The target is an antibiotic biosynthesis monooxygenase from an Acidimicrobiaceae bacterium.

Target sequence: MITVIARWVADEGKDGELESLLGQLAVASRSEKGCIAYQPLRHKEEKNVFAICEQYVDEDAFEDHKNSSHFQELVIARALPLLAERQVDVFSNI

Starting minibinder: QEYDLSNDEDAAELVEEAKNAIQAKLVRFNVEGSRKGRRKALRYAEKRADIYEDYYLEEASEDQKEAIEEIIEFLESLVERLKQ

Computed backbone of the complex, before any changes:
Amino acid sequence: MITVIARWVADEGKDGELESLLGQLAVASRSEKGCIAYQPLRHKEEKNVFAICEQYVDEDAFEDHKNSSHFQELVIARALPLLAERQVDVFSNI
Amino acid sequence: QEYDLSNDEDAAELVEEAKNAIQAKLVRFNVEGSRKGRRKALRYAEKRADIYEDYYLEEASEDQKEAIEEIIEFLESLVERLKQ
Repeated sequence: MITVIARWVADEGKDGELESLLGQLAVASRSEKGCIAYQPLRHKEEKNVFAICEQYVDEDAFEDHKNSSHFQELVIARALPLLAERQVDVFSNI
Repeated sequence: QEYDLSNDEDAAELVEEAKNAIQAKLVRFNVEGSRKGRRKALRYAEKRADIYEDYYLEEASEDQKEAIEEIIEFLESLVERLKQ
């Protein structure tokens, strides 16, 4: 089992659009066979700062997530143009 | 109904969607109307290129690489034009 912690910072004025995309991405990602959890989070004080807490059964399931149709559309084509910063950390669960 | 990036038509459609999203942001900067707008657009394009390049180098699957390279090349050509 692996946990992914992502930190995404929206460009000025794009936090609403990013929040909407994250809602769509969460619904689609939760339907994946190997996705255990997918939870977008909004920073309580910094309106443009988001995190995603994700859990997958294994690394292959995370690769399947990144190759999914919804990842191509919602992340590669739509979210990345909205981001000023993106950081993704992958952890093995202990 | 699933699209994948090993399909040339799906990849081309994805690249066009990304280019359209980038261009929509650039219109907001009023690049032709002010030097300040041009500097903002340059920083935007450089940051997007860095984000896509980091994804390409560290995360992209083989099927994704060609499409992401096209998006990066679009952004790099934009950076070159904005520097002039």

Every structure and binding outcome described here is a computed prediction rather than a measurement.

## Variant 1: position 52

We change binder tyrosine 52 to tryptophan. The tyrosine hydrogen-bonds to the backbone of target Ile76 and rests against Ile76, Leu80 and Pro81. When you put tryptophan here, predicted affinity falls sharply. Trp52 still reaches Leu80 and Pro81 but loses both links to Ile76, probably because the larger ring cannot replace tyrosine's hydroxyl.

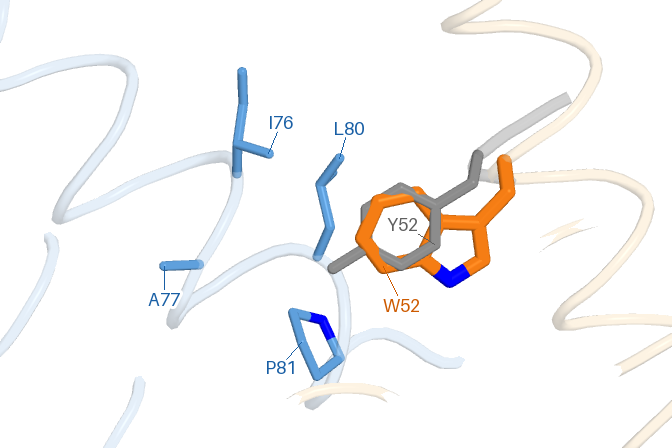
Tyrosine 52 to tryptophan near target Ile76, Leu80 and Pro81, with the old side chain gray, the new one orange and target residues blue. Dashes in these pictures mark polar contacts in a single prediction; a bond that most other predictions lack is treated as absent in the text.

## Variant 2: positions 2 and 55

Binder glutamate 2, which grazes target Ser69, becomes arginine, as does tyrosine 55, which lies against target Phe71 and Ile76. With these changes, predicted binding weakens greatly. No reliable binding arrangement emerges. A charge beside that nonpolar patch may be costly, though neither change is tested alone.

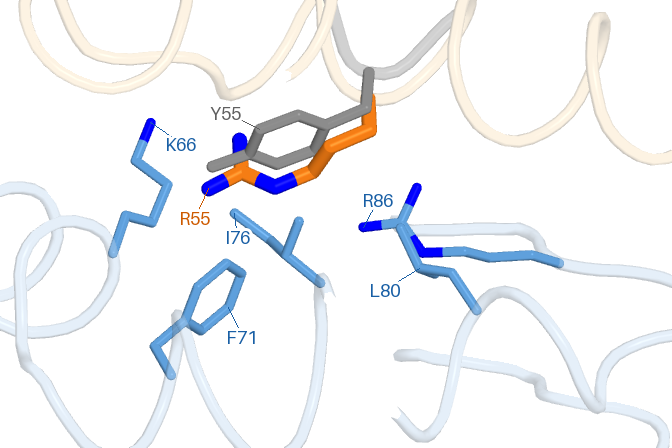
Tyrosine 55 to arginine near target Phe71 and Ile76.

## Variant 3: position 17

We change binder glutamate 17 to glycine. It touches target Ala77 and Arg78 and sits near the like-charged Glu73. Owing to this change, the modelled complex weakens. Gly17 makes no lasting contact, and binder Leu14, Ala18 and Ala21 each lose one. Lost packing and a more flexible first helix probably outweigh any relief from repulsion.

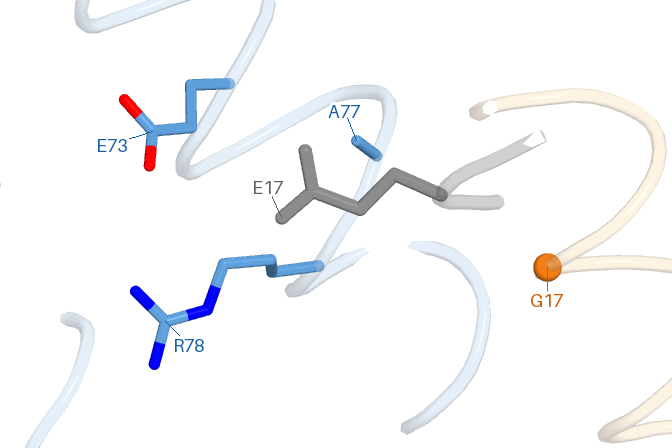
Glutamate 17 to glycine near target Glu73, Ala77 and Arg78.

## Variant 4: position 48

We change binder arginine 48 to phenylalanine. The arginine forms a salt bridge with target Asp11, hydrogen-bonds to the Leu83 backbone and touches Pro81. When you put phenylalanine here, predicted affinity falls. Only the Pro81 contact survives. Binder Lys47 takes over the bridge to Asp11, but apparently cannot make up for the arginine.

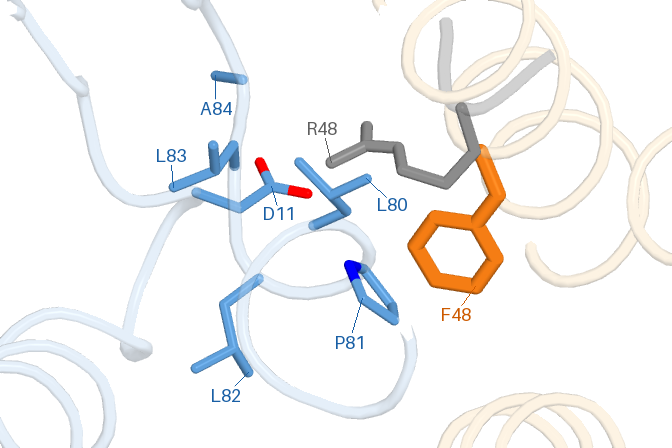
Arginine 48 to phenylalanine near target Asp11, Pro81 and Leu83.

## Variant 5: position 22

We change binder isoleucine 22, which leans on target Pro81, to leucine. With this change, predicted binding holds about steady. Leu22 touches the same proline, suggesting that similar nonpolar bulk serves equally well. The working design, our best so far, remains the starting sequence.

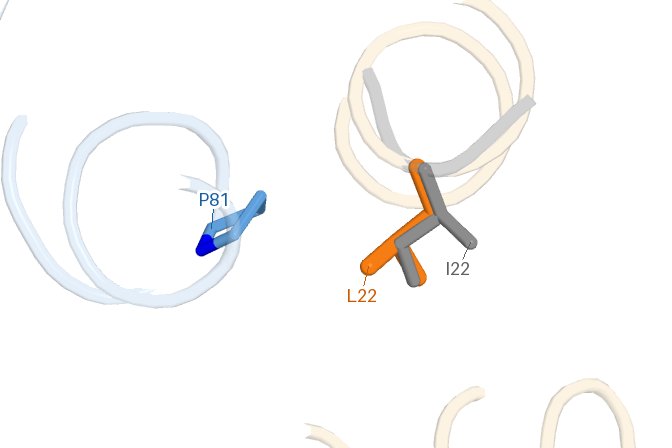
Isoleucine 22 to leucine beside target Pro81.

## Variant 6: positions 5 and 55

We change binder leucine 5 to phenylalanine and tyrosine 55 to glutamate. The leucine touches target Gln72, and the tyrosine covers Phe71 and Ile76. Owing to this pair, the modelled complex weakens greatly. Its arrangement is uncertain. Charge at 55 is again a suspect, but the bulkier Phe5 could contribute.

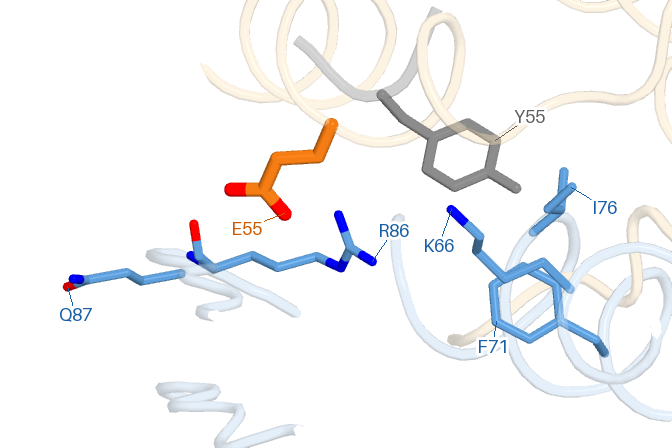
Tyrosine 55 to glutamate near target Phe71 and Ile76, with the variant superimposed on the earlier design's pose.

## Variant 7: position 55

We change binder tyrosine 55 to leucine, at the same contact with target Phe71 and Ile76. When you put leucine here, predicted affinity falls steeply. Leu55 reaches both residues, yet the binder shifts, and its Leu14 and Glu17 lose contacts. Being nonpolar is apparently not enough, and tyrosine's particular shape may help seat the binder.

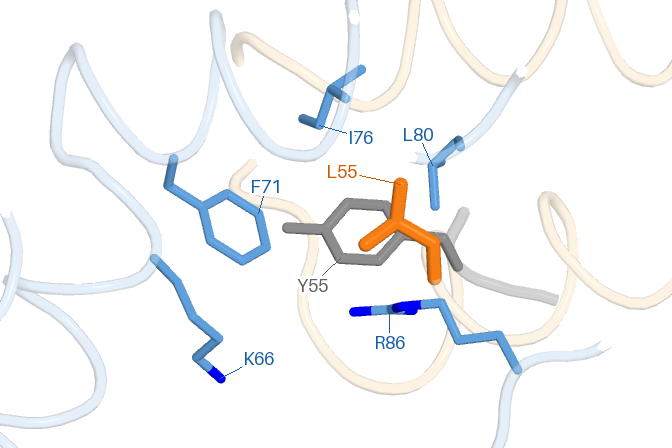
Tyrosine 55 to leucine near target Phe71 and Ile76.

## Variant 8: positions 18 and 59

We change binder alanine 18 to glycine and glutamate 59 to phenylalanine. The alanine meets target Ala77, and the glutamate pairs with Arg86. With both changes, predicted binding weakens greatly. Gly18 only brushes Ala77. Phe59 gains packing with target Phe62, Lys66 and Val88 and a backbone hydrogen bond to Lys66, but forfeits the salt bridge. Either loss could be responsible.

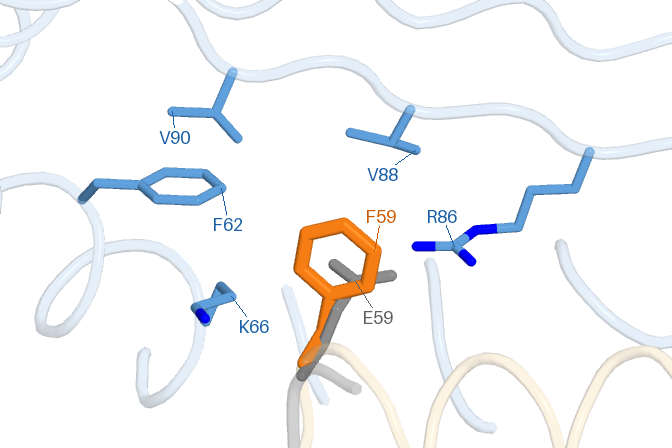
Glutamate 59 to phenylalanine among target Phe62, Lys66, Arg86 and Val88.

## Variant 9: positions 14 and 68

We change binder leucine 14 to glutamine and isoleucine 68 to arginine. The leucine contacts target Gln72 and Ala77, and the isoleucine contacts Ile76. Owing to these changes, the modelled complex is much weaker. No dependable placement is found. Both put polar groups into nonpolar packing, which may disturb the interface or the binder's fold.

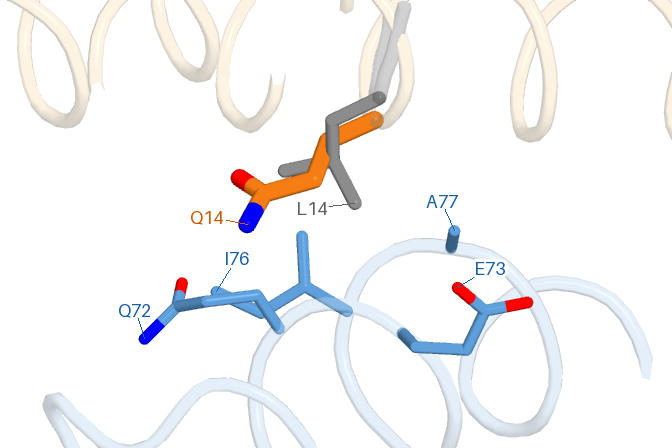
Leucine 14 to glutamine near target Gln72 and Ala77, with the variant overlaid on the earlier design's pose.

## Variant 10: positions 22 and 59

We change binder isoleucine 22, beside target Pro81, to tryptophan, and glutamate 59, the partner of target Arg86, to tyrosine. When you put in both rings, predicted affinity drops sharply. The binder cannot be placed with confidence. Crowding at 22, the missing charge at 59, or both could explain this.

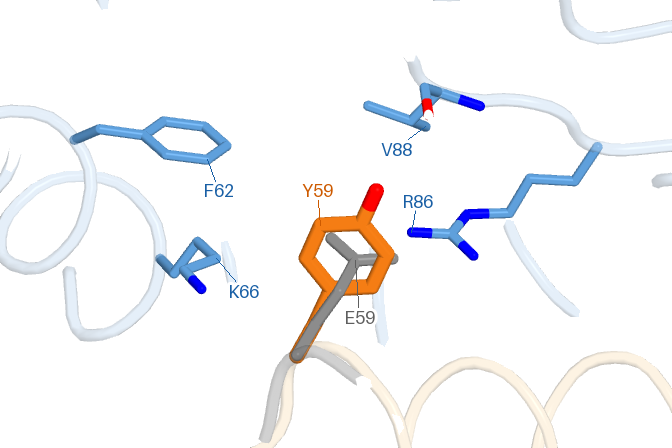
Glutamate 59 to tyrosine near target Phe62, Lys66, Arg86 and Val88.

## Variant 11: positions 51 and 55

We change binder isoleucine 51 to valine and tyrosine 55 to phenylalanine. The first touches target Leu80 and Leu83, the second Phe71 and Ile76. With these trims, predicted binding weakens greatly. Val51 trades Leu80 for Glu85 and Arg86, while Phe55 adds Leu80 and Arg86. Binder Leu14 and Glu17 lose contacts, so either trim may unsettle the wider fit.

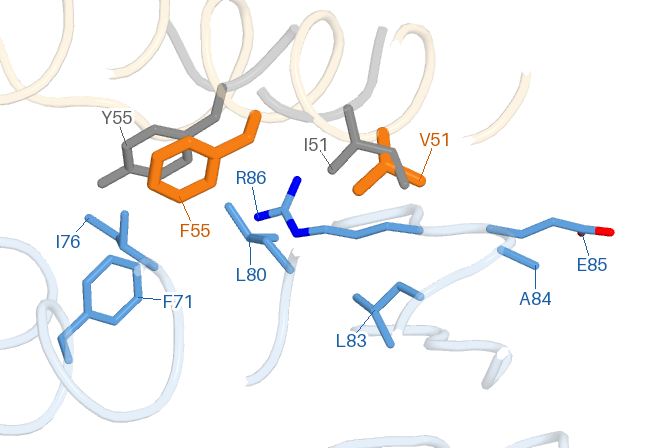
Isoleucine 51 to valine and tyrosine 55 to phenylalanine near target Phe71, Ile76, Leu80, Leu83 and Arg86.

## Variant 12: position 59

We change binder glutamate 59 to aspartate, shortening the side chain that pairs with target Arg86. Owing to this change, the modelled complex weakens greatly. Asp59 keeps the salt bridge and adds a backbone hydrogen bond to target Lys66, so the contacts do not explain the drop. Glutamate's length may matter as well as its charge.

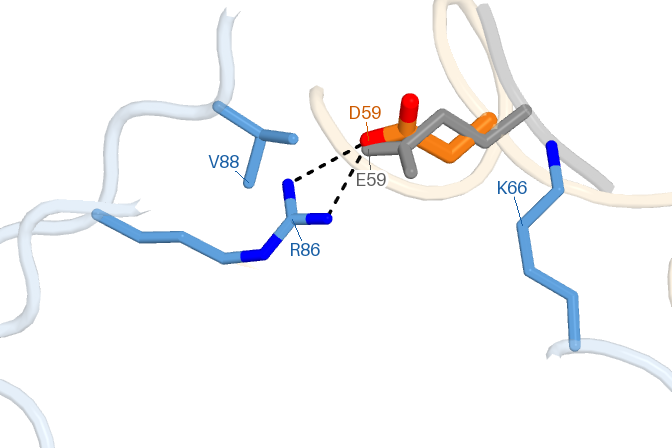
Glutamate 59 to aspartate near target Lys66 and Arg86.

## Variant 13: position 21

We change binder alanine 21, which touches target Pro81, to valine. When you put valine here, predicted affinity rises, and this becomes the working design. Val21 keeps the same partner, while binder Leu14 loses its contact with target Ala77. No new contact accounts for the gain, but valine may fit more snugly against the proline ring.

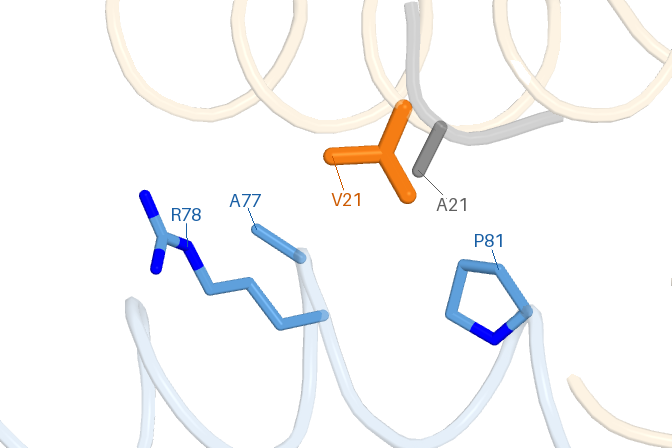
Alanine 21 to valine near target Ala77, Arg78 and Pro81.

## Variant 14: positions 3 and 17

We change binder tyrosine 3 to histidine and glutamate 17 to phenylalanine. In the working design, Tyr3 lies against target Gln72 and Glu73, its backbone hydrogen-bonded to Ser69, while binder Glu17 touches target Ala77. With this pair, predicted binding weakens greatly. Phe17 reaches Ala77 and Arg78, but His3 has no stable contact, and binder Gln1 and Gln64 lose hydrogen bonds. The amino-terminal loop may loosen, though neither change can be singled out.

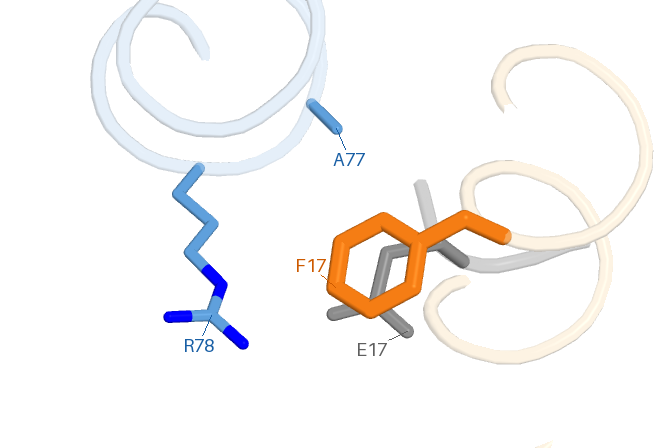
Glutamate 17 to phenylalanine beside target Ala77 and Arg78.

## Variant 15: position 17

We change binder glutamate 17, which rests on target Ala77, to tyrosine. Owing to this change, the modelled complex weakens. Tyr17 contacts target Arg78 and Pro81 instead, and binder Leu14 and Ala18 lose contacts. As with glycine, replacing the glutamate seems to disturb how the first helix sits.

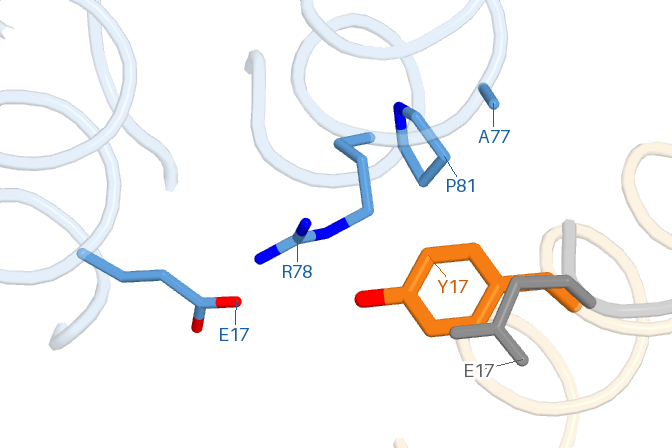
Glutamate 17 to tyrosine near target Ala77, Arg78 and Pro81, with the old binder superimposed on the new pose.

## Variant 16: positions 25 and 61

We change binder lysine 25 to glutamine and serine 61 to threonine. The lysine presses against the like-charged target Lys14 and forms a salt bridge with target Glu17. The serine hydrogen-bonds to target Asn67. When you put in both changes, predicted affinity rises, and both join Val21 in the working design. Gln25 hydrogen-bonds to Lys14 and touches target Leu82. Thr61 keeps its bond and adds packing with target Glu63, Lys66 and Asn67. Reduced repulsion, added packing or both may explain the gain.

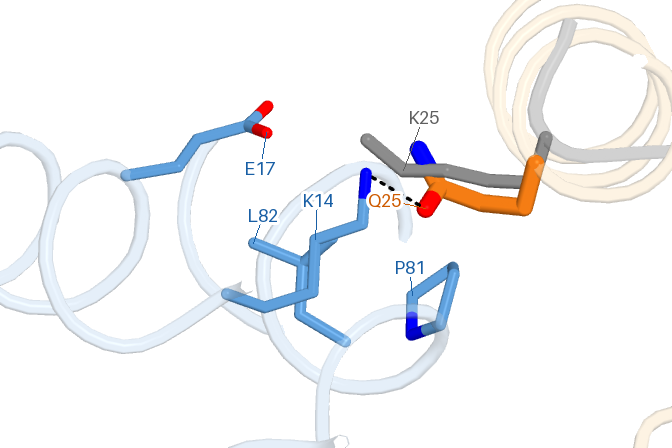
Lysine 25 to glutamine near target Lys14, Glu17 and Leu82.

## Variant 17: positions 21 and 51

We change binder valine 21 to lysine and isoleucine 51 to phenylalanine. The valine now touches target Arg78 and Pro81, and the isoleucine Leu80 and Leu83. With these changes, predicted binding weakens. Lys21 leaves Pro81 and sits by the positive Arg78, while Phe51 trades Leu80 for Ala84 and Glu85. Binder Arg48 also loses its salt bridge to target Asp11. Repulsion and displaced packing are both plausible causes.

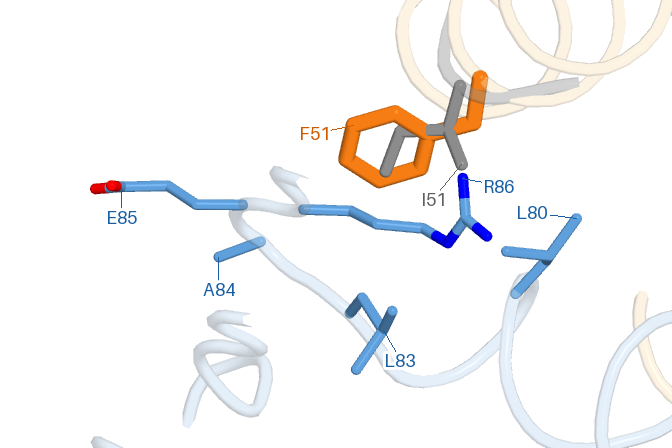
Isoleucine 51 to phenylalanine near target Leu80, Leu83, Ala84 and Glu85.

## What the predictions favor

The best design is variant 16, carrying alanine 21 to valine, lysine 25 to glutamine and serine 61 to threonine. It has a confidently modelled interface and is predicted to bind far better than the start.

Final sequence: QEYDLSNDEDAAELVEEAKNVIQAQLVRFNVEGSRKGRRKALRYAEKRADIYEDYYLEEATEDQKEAIEEIIEFLESLVERLKQ

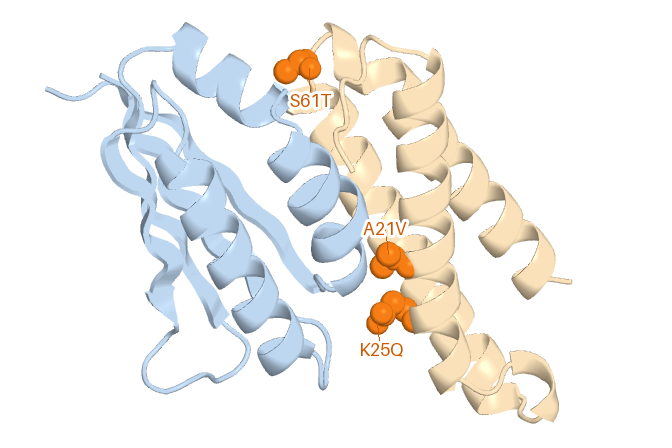
The final complex, with the target pale blue, the binder pale orange and side chains that differ from the start as orange spheres.

The predictions favor close coverage of the target's nonpolar patch at Phe71, Ile76, Ala77, Leu80, Pro81 and Leu83. On the binder, that means tyrosine at 52 and 55, valine at 21, and isoleucine or leucine at 22. Tyr3, Leu5, Leu14, Ala18, Ile51 and Ile68 also seem worth keeping, though each was altered only in a pair.

Around this patch, they favor binder Arg48 facing target Asp11, Glu59 facing Arg86, and Glu17 against Ala77 despite the nearby Glu73. Binder Gln25 and Thr61 are favored together, offering neutral hydrogen bonds to target Lys14 and Asn67.

They argue against charges on the nonpolar patch, glycine in the first helix, and large rings replacing charged side chains. Even conservative swaps at binder positions 52, 55 and 59 are risky, because keeping a residue's contacts does not guarantee keeping predicted affinity.